# Mutating a minibinder against a Streptomyces AfsR/SARP family transcriptional regulator

Target sequence: MRLHALEAIGRHHRHHGRLCMALTYAMTAAEAEPLRESAHRDITAVHLAEGNATEALRHFASYRHRPRRELGLAPSTEYRRLLAPYLSHPSDTR

Starting binder: GLLERMRRLLRKVRRAIREVRTEREARKAADEVWADFQKLKRRIREAGSLTPKQKEVFRQVKQAIIKLDVILIKLADAS

Backbone model:
Amino acid sequence: MRLHALEAIGRHHRHHGRLCMALTYAMTAAEAEPLRESAHRDITAVHLAEGNATEALRHFASYRHRPRRELGLAPSTEYRRLLAPYLSHPSDTR
Amino acid sequence: GLLERMRRLLRKVRRAIREVRTEREARKAADEVWADFQKLKRRIREAGSLTPKQKEVFRQVKQAIIKLDVILIKLADAS
Repeated sequence: MRLHALEAIGRHHRHHGRLCMALTYAMTAAEAEPLRESAHRDITAVHLAEGNATEALRHFASYRHRPRRELGLAPSTEYRRLLAPYLSHPSDTR
Repeated sequence: GLLERMRRLLRKVRRAIREVRTEREARKAADEVWADFQKLKRRIREAGSLTPKQKEVFRQVKQAIIKLDVILIKLADAS
């Protein structure tokens, strides 16, 4: 199954509230291509939909350092936008 | 017990929040905390349910972990 198909199916499940299936497809895509940011954004989106902010932020922190450090690339503005409530809000200081 | 394990992790995370100054320090602390958090979640599953006090302290642990990861991300952005 091609990566674009995996991602499309996963997003379909997420939009219909089938979050376990959505996570399975997103993780499969990320395992096949670990530097594929879109797969990691989908994993993060599922965690956020589940109310699991700890998992969402941990996934972003892990992805941005491990695969991006090897290539020197910053995460996209699209990925950061998913986490904007946590990254740009003054209340994150306390 | 389980409550004491939660409190111990909370103190560890809060100490890290106060003490880390570099991306490398924050990454090391966040990784250690994450491993401890996974162990704690397994013990919570084994317990089956939490008392109201345990739920409140666990919420505080989760919020502290979020804060530590945000610090890590911000330090990485500055580097």

All structures here are computed, as is every verdict on whether a change strengthens, weakens or preserves binding; none is measured.

## 1. A76K

Problem: The starting binder is the baseline until a mutant improves on it. Its A76, in helix 3, grazes target R64. How does A76K fare?

Solution: Predicted binding is far weaker, and no reliable complex emerges. A long, positive lysine may be both crowded and repelled beside the arginine.

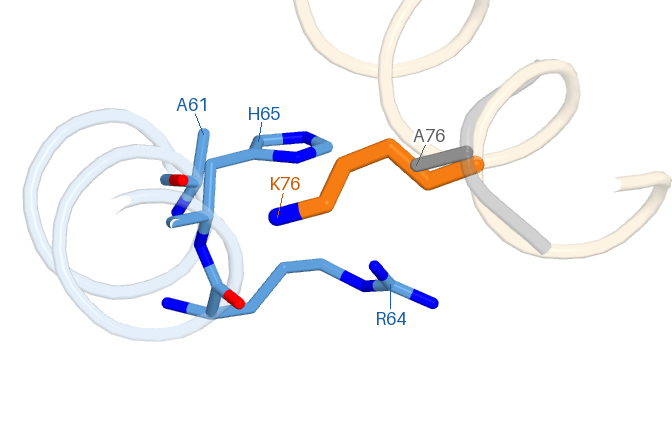
A76K overlaid on the baseline pose, with the old side chain gray, the new one orange and target A61, R64 and H65 blue. Each close-up shows one of several predicted models, with close polar atoms joined by dashes; only those that persist from model to model count as bonds in the text.

## 2. E23V+F37A+K67T+V70H

Problem: Binder E23, F37 and K67 lightly touch target H65, T54 and T93, respectively, while V70 rests against target L57 and Y86. What does E23V+F37A+K67T+V70H do?

Solution: The calculation strongly disfavors it and leaves its placement uncertain. Polar histidine may suit that hydrophobic patch poorly, but any of the four mutations could be responsible.

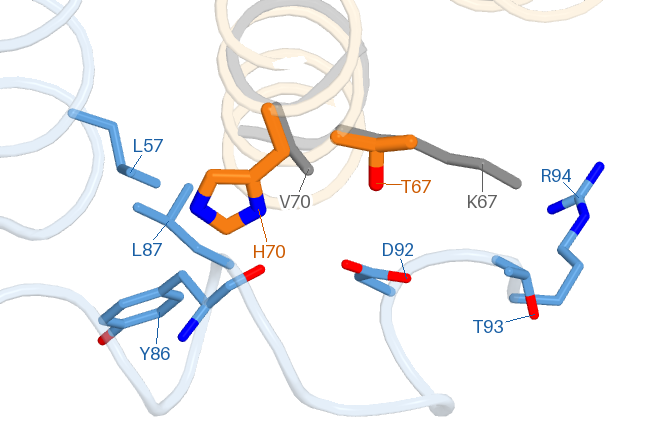
V70H and K67T overlaid on the baseline pose near target L57, Y86 and T93.

## 3. K41H

Problem: K41, in binder helix 2, forms a salt bridge with target E55. Can histidine take its place?

Solution: K41H is a much poorer predicted binder, with no dependable binding mode. Histidine is shorter and mostly uncharged, so it probably cannot maintain the bridge.

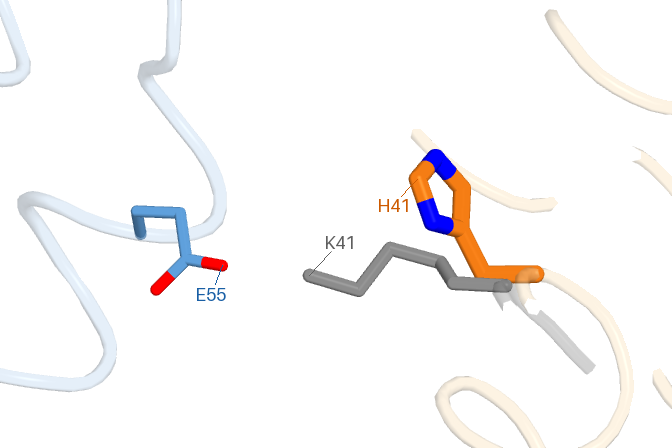
K41H beside target E55.

## 4. W34Y

Problem: Binder W34, in helix 2, lies against target T54, E55 and R58. What follows from W34Y?

Solution: The mutation is predicted to be very damaging, and the docking becomes unreliable. Tyrosine's single ring probably covers less of this surface than tryptophan's fused pair.

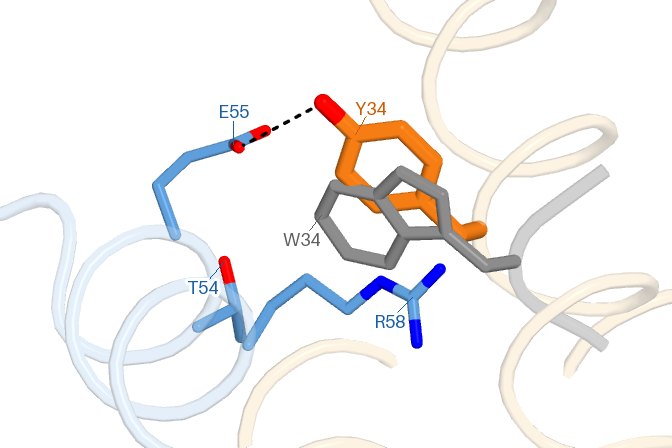
W34Y with target T54, E55 and R58.

## 5. E23D+V70I+L72N+I73V

Problem: Binder E23 and L72 brush target H65 and A61, respectively. V70 contacts target L57 and Y86, and I73 contacts target F60, A61 and L87. How does E23D+V70I+L72N+I73V compare?

Solution: This mutant is expected to be a far weaker binder, and its contacts cannot be trusted. Resizing two hydrophobic residues may spoil the fit, although no mutation is isolated here.

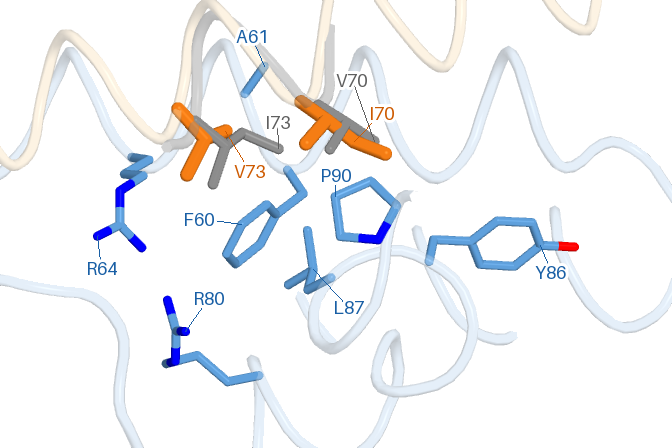
I73V and V70I near target F60, A61, Y86 and L87.

## 6. I73M

Problem: Binder I73, in helix 3, meets the hydrophobic patch of target F60, A61 and L87. What is the effect of I73M?

Solution: Predicted binding is much weaker, with no settled arrangement of the two proteins. Methionine is also hydrophobic, which suggests that isoleucine's compact, branched shape matters.

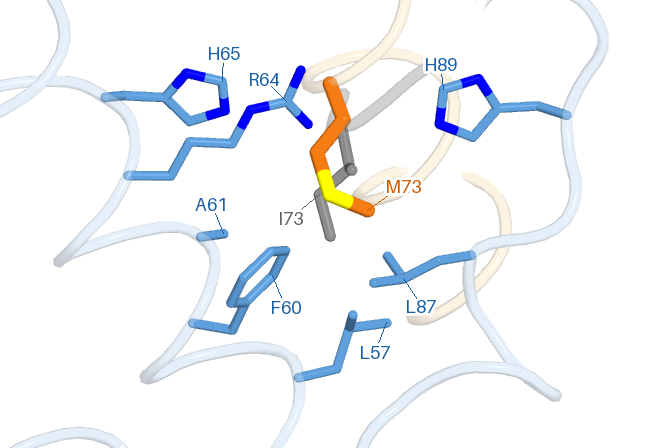
I73M among target F60, A61 and L87.

## 7. K74P

Problem: Binder K74, in helix 3, makes no lasting contact with the target. What happens with K74P?

Solution: It is heavily disfavored by the calculation, which yields no credible complex. Proline lacks the backbone hydrogen a helix needs, and probably distorts the segment carrying binder I73 and D77.

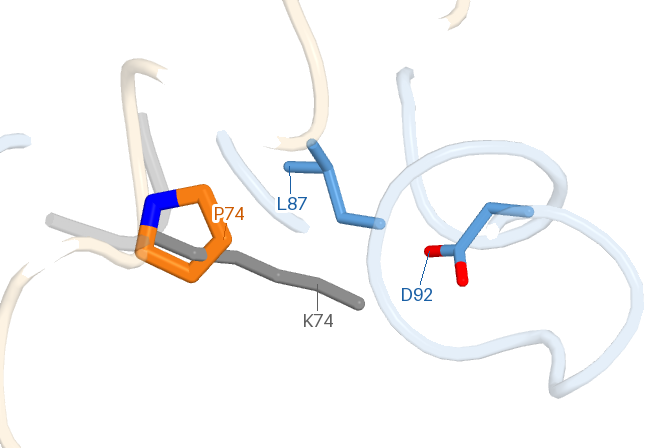
K74P overlaid on the baseline pose near target L87 and D92.

## 8. F37M+I73L+A76L+D77N

Problem: Binder F37 and A76 skim target T54 and R64, respectively. I73 sits against target F60, A61 and L87, and D77 forms salt bridges with target R64 and R80. How does F37M+I73L+A76L+D77N perform?

Solution: It is a far poorer predicted binder whose position is unresolved. Lost charge at binder position 77 and altered shapes at 73 and 76 are plausible causes that cannot be separated.

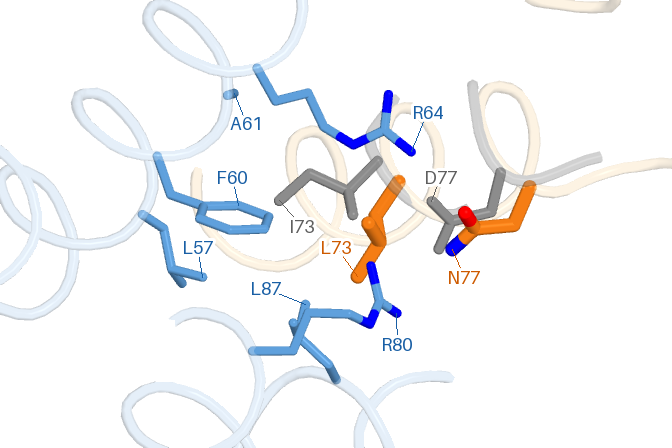
I73L and D77N overlaid on the baseline pose near target F60, R64, R80 and L87.

## 9. I66V

Problem: Binder I66, in helix 3, nestles against target A53, T54, L57 and Y86. What does I66V, which removes one carbon, do?

Solution: The mutation is predicted to be advantageous, and this mutant becomes the baseline. Valine keeps the same partners, so the contacts do not explain the gain; it may simply fit with less strain.

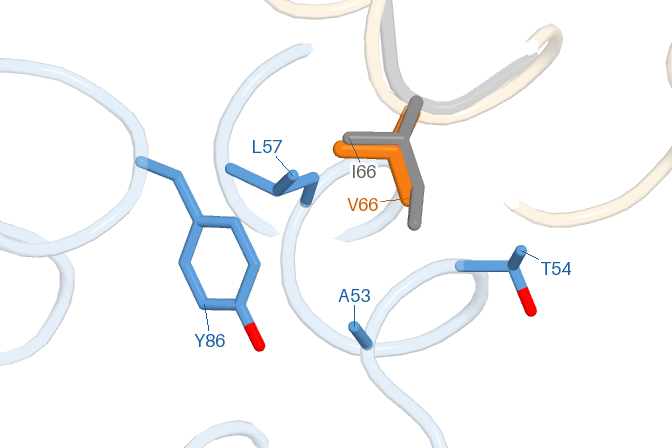
I66V among target A53, T54, L57 and Y86.

## 10. A30S

Problem: Binder A30, in helix 2, only just reaches target R58. What comes of adding a hydroxyl through A30S?

Solution: Predicted binding is weaker, so alanine stays. Serine forms a hydrogen bond to target R58, but this may not repay the cost of shedding water or serine's lower preference for helices.

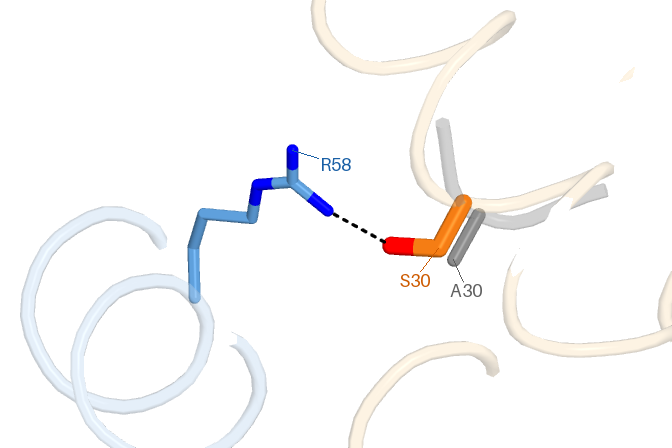
A30S beside target R58.

## 11. I73W

Problem: Binder I73 contacts target F60, A61 and L87. How does the larger side chain of I73W fare?

Solution: The mutant is expected to be a much weaker binder and cannot be placed reliably. Together with I73M, this suggests a site that selects for shape as well as hydrophobicity.

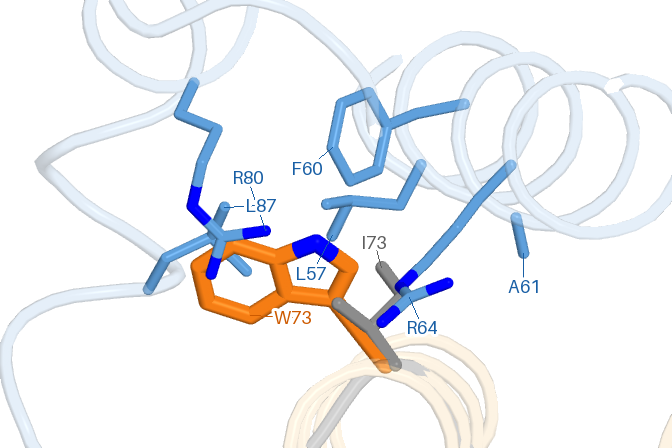
I73W overlaid on the baseline pose near target F60, A61 and L87.

## 12. K67R

Problem: In the current baseline, K67 of binder helix 3 has no consistent target partner. What is the result of K67R?

Solution: The calculation disfavors it. Arginine keeps the charge and likewise finds no regular partner, so the contacts leave the decline unexplained.

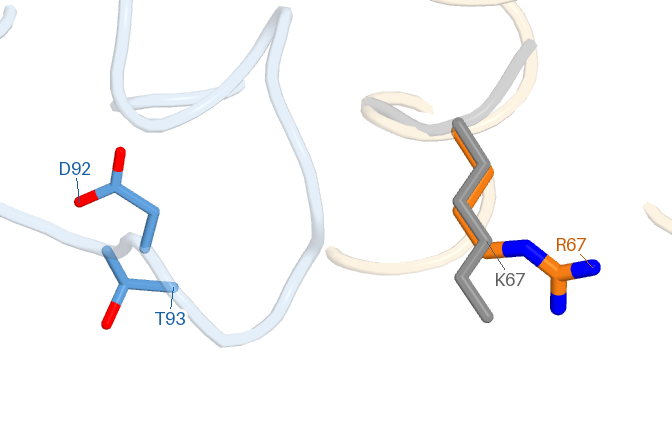
K67R near target D92 and T93.

## 13. A76V

Problem: Binder A76 now rests against target R64, with backbone hydrogen bonds to target R64 and R68. How does A76V compare?

Solution: It is predicted to be severely damaging, and no trustworthy structure results. Lysine also fares badly here, so a larger side chain may prevent the backbone's close approach.

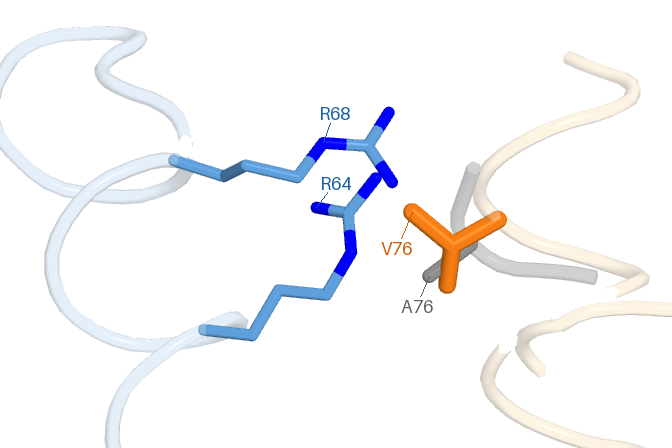
A76V overlaid on the baseline pose beside target R64 and R68.

## 14. R21E+W34Y+K62N+S79K

Problem: In the binder's loop regions, R21 has no stable target contact and S79 hydrogen-bonds to target R68. Binder W34 covers target T54, E55 and R58, and K62 leans on target T54. What does R21E+W34Y+K62N+S79K do?

Solution: Predicted binding is far weaker, and the interface is left in doubt. Given mutant 4, W34Y could suffice to explain this; the other mutations' effects are unknown.

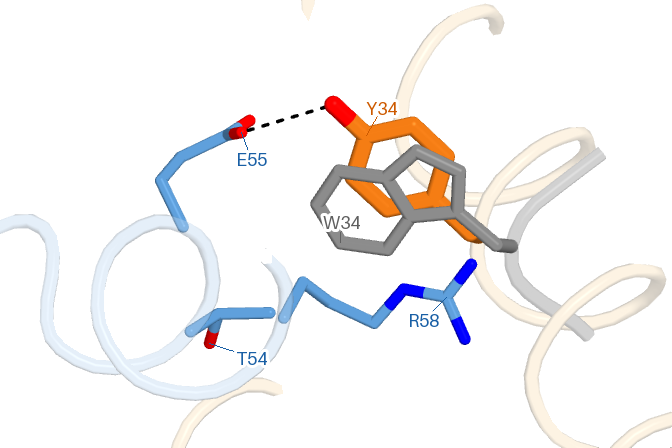
W34Y, one of this mutant's mutations, with target T54, E55 and R58.

## 15. W34Y

Problem: Binder W34 still spans target T54, E55 and R58. What does W34Y do alone, now that I66V is present?

Solution: Again it gives a much poorer predicted binder with no clear docking position. Tryptophan's broad ring seems to matter in both backgrounds.

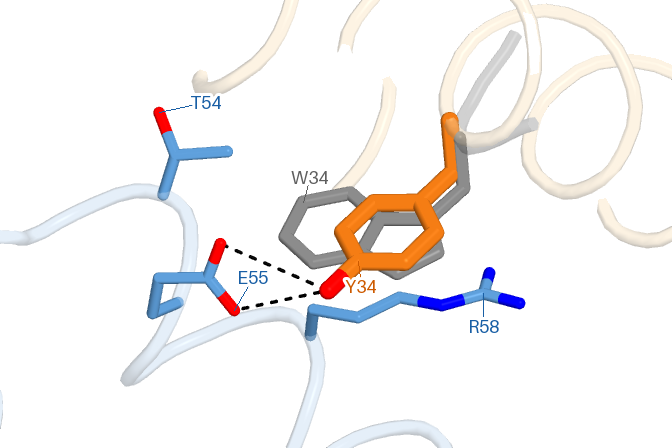
W34Y next to target T54, E55 and R58.

## 16. D31R

Problem: D31, in binder helix 2, makes a salt bridge with target R58. What is the effect of D31R?

Solution: The calculation strongly disfavors it and finds no convincing complex. Reversing the charge probably turns attraction into repulsion between two arginines.

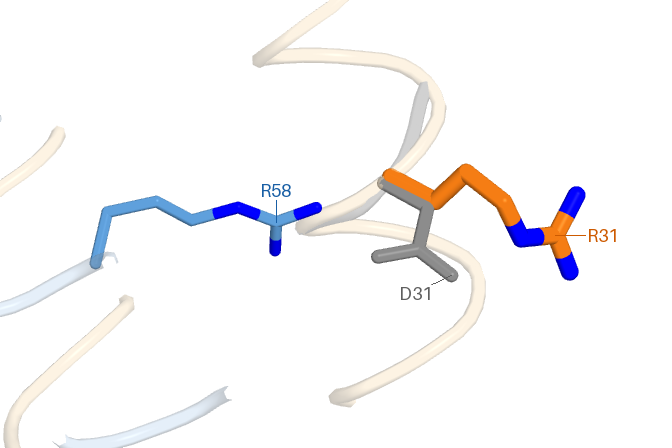
D31R overlaid on the baseline pose beside target R58.

## 17. D77Q

Problem: Binder D77, late in helix 3, pairs with the positive charges of target R64 and R80. Can glutamine substitute?

Solution: D77Q is expected to be a far weaker binder, and its placement is doubtful. Glutamine can form hydrogen bonds but is neutral, suggesting that these arginines need a negative partner.

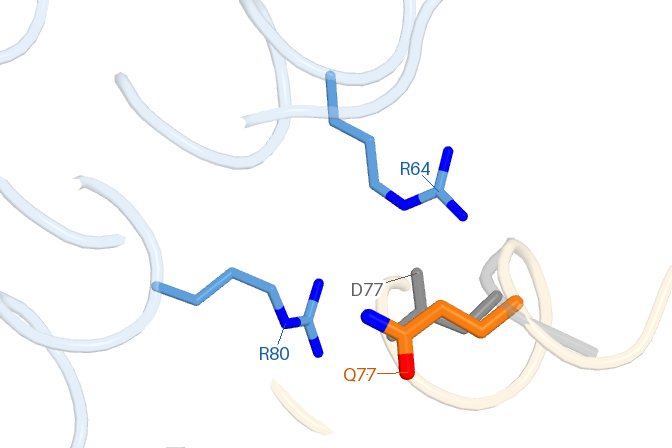
D77Q overlaid on the baseline pose near target R64 and R80.

## 18. A30S+F37Y+D69L+D77E

Problem: Binder A30 grazes target R58, F37 grazes target T54, and D69 lightly touches target T54, L57 and R58. Binder D77 bridges target R64 and R80. How does A30S+F37Y+D69L+D77E fare?

Solution: Predicted binding is far stronger, and all four mutations enter the baseline. Binder L69 packs against target T54, L57 and R58, and Y37 hydrogen-bonds to target T54. Binder E77 retains the salt bridge to target R80 only, S30 just brushes target R58, and the unchanged K74 gains contact with target L87.

Replacing a charge with leucine beside hydrophobic target L57 plausibly helps, as does the new hydrogen bond. No single mutation can be credited, however, and A30S is disfavored on its own.

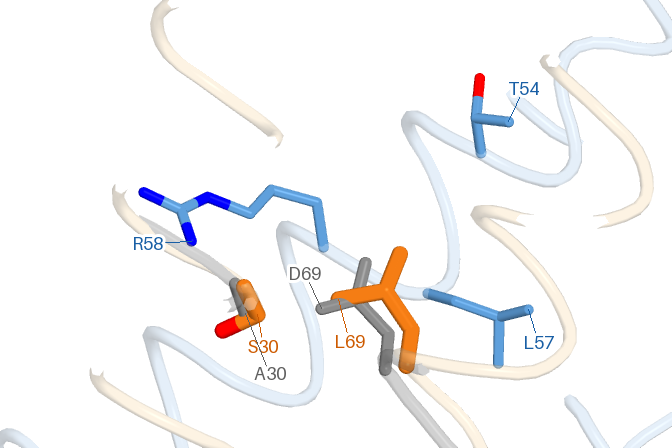
D69L and A30S near target T54, L57 and R58.

## 19. R5E

Problem: R5, in binder helix 1, has no persistent target contact. What does the charge reversal R5E do?

Solution: It is predicted to be tolerated, with essentially no change, so the baseline stands. Glutamate also stays clear of the target, which probably explains why its charge matters little. Elsewhere, binder I71 gains contact with target T93 without evident benefit.

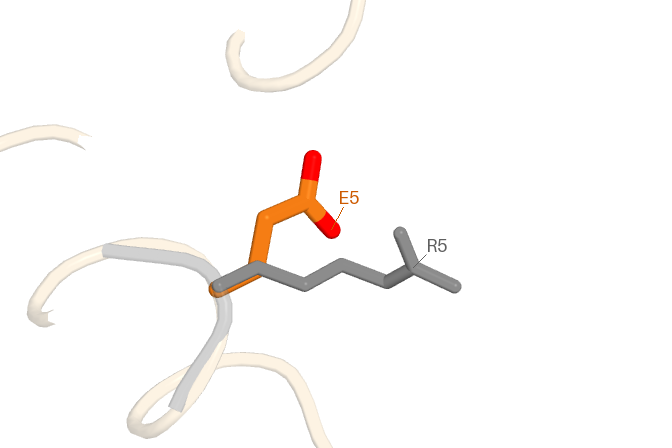
R5E, with no target residue close enough to be drawn.

## What the target wants from a binder

The best design is mutant 18, which carries A30S+F37Y+I66V+D69L+D77E. It is a far better predicted binder than the start, and its interface is modelled with confidence.

Final binder: GLLERMRRLLRKVRRAIREVRTEREARKASDEVWADYQKLKRRIREAGSLTPKQKEVFRQVKQAIVKLLVILIKLAEAS

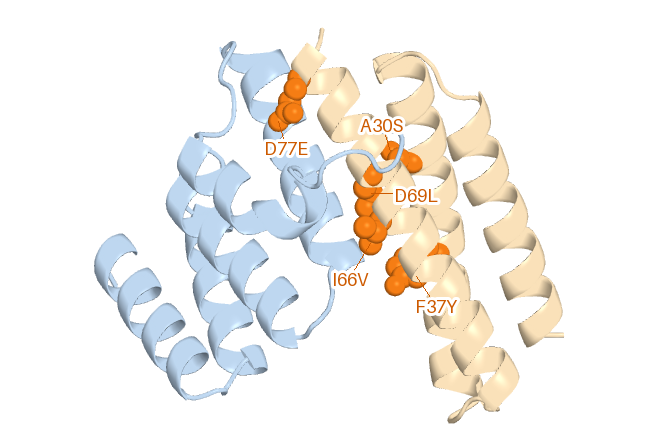
The final complex, with the target pale blue, the binder pale orange and side chains that differ from the start as orange spheres.

In binder helix 3, the predictions favor a closely fitted hydrophobic face. V66, L69 and V70 gather around target L57, with V66 and V70 also reaching target Y86, while I73 meets target F60, A61 and L87. Valine is preferred to isoleucine at binder position 66, and isoleucine to methionine or tryptophan at 73. Binder position 76 appears to need a small residue such as alanine beside target R64, and 77 an acid facing target R80.

In binder helix 2, they favor tryptophan at 34 across target T54, E55 and R58, flanked by complementary charges: binder D31 for target R58 and binder K41 for target E55. Binder Y37 adds a hydrogen bond to target T54, although, like L69, it is supported only as part of a combination.

The predictions argue against neutralizing or reversing the salt-bridging charges, enlarging binder A76, swapping binder W34 for tyrosine, or putting proline into helix 3.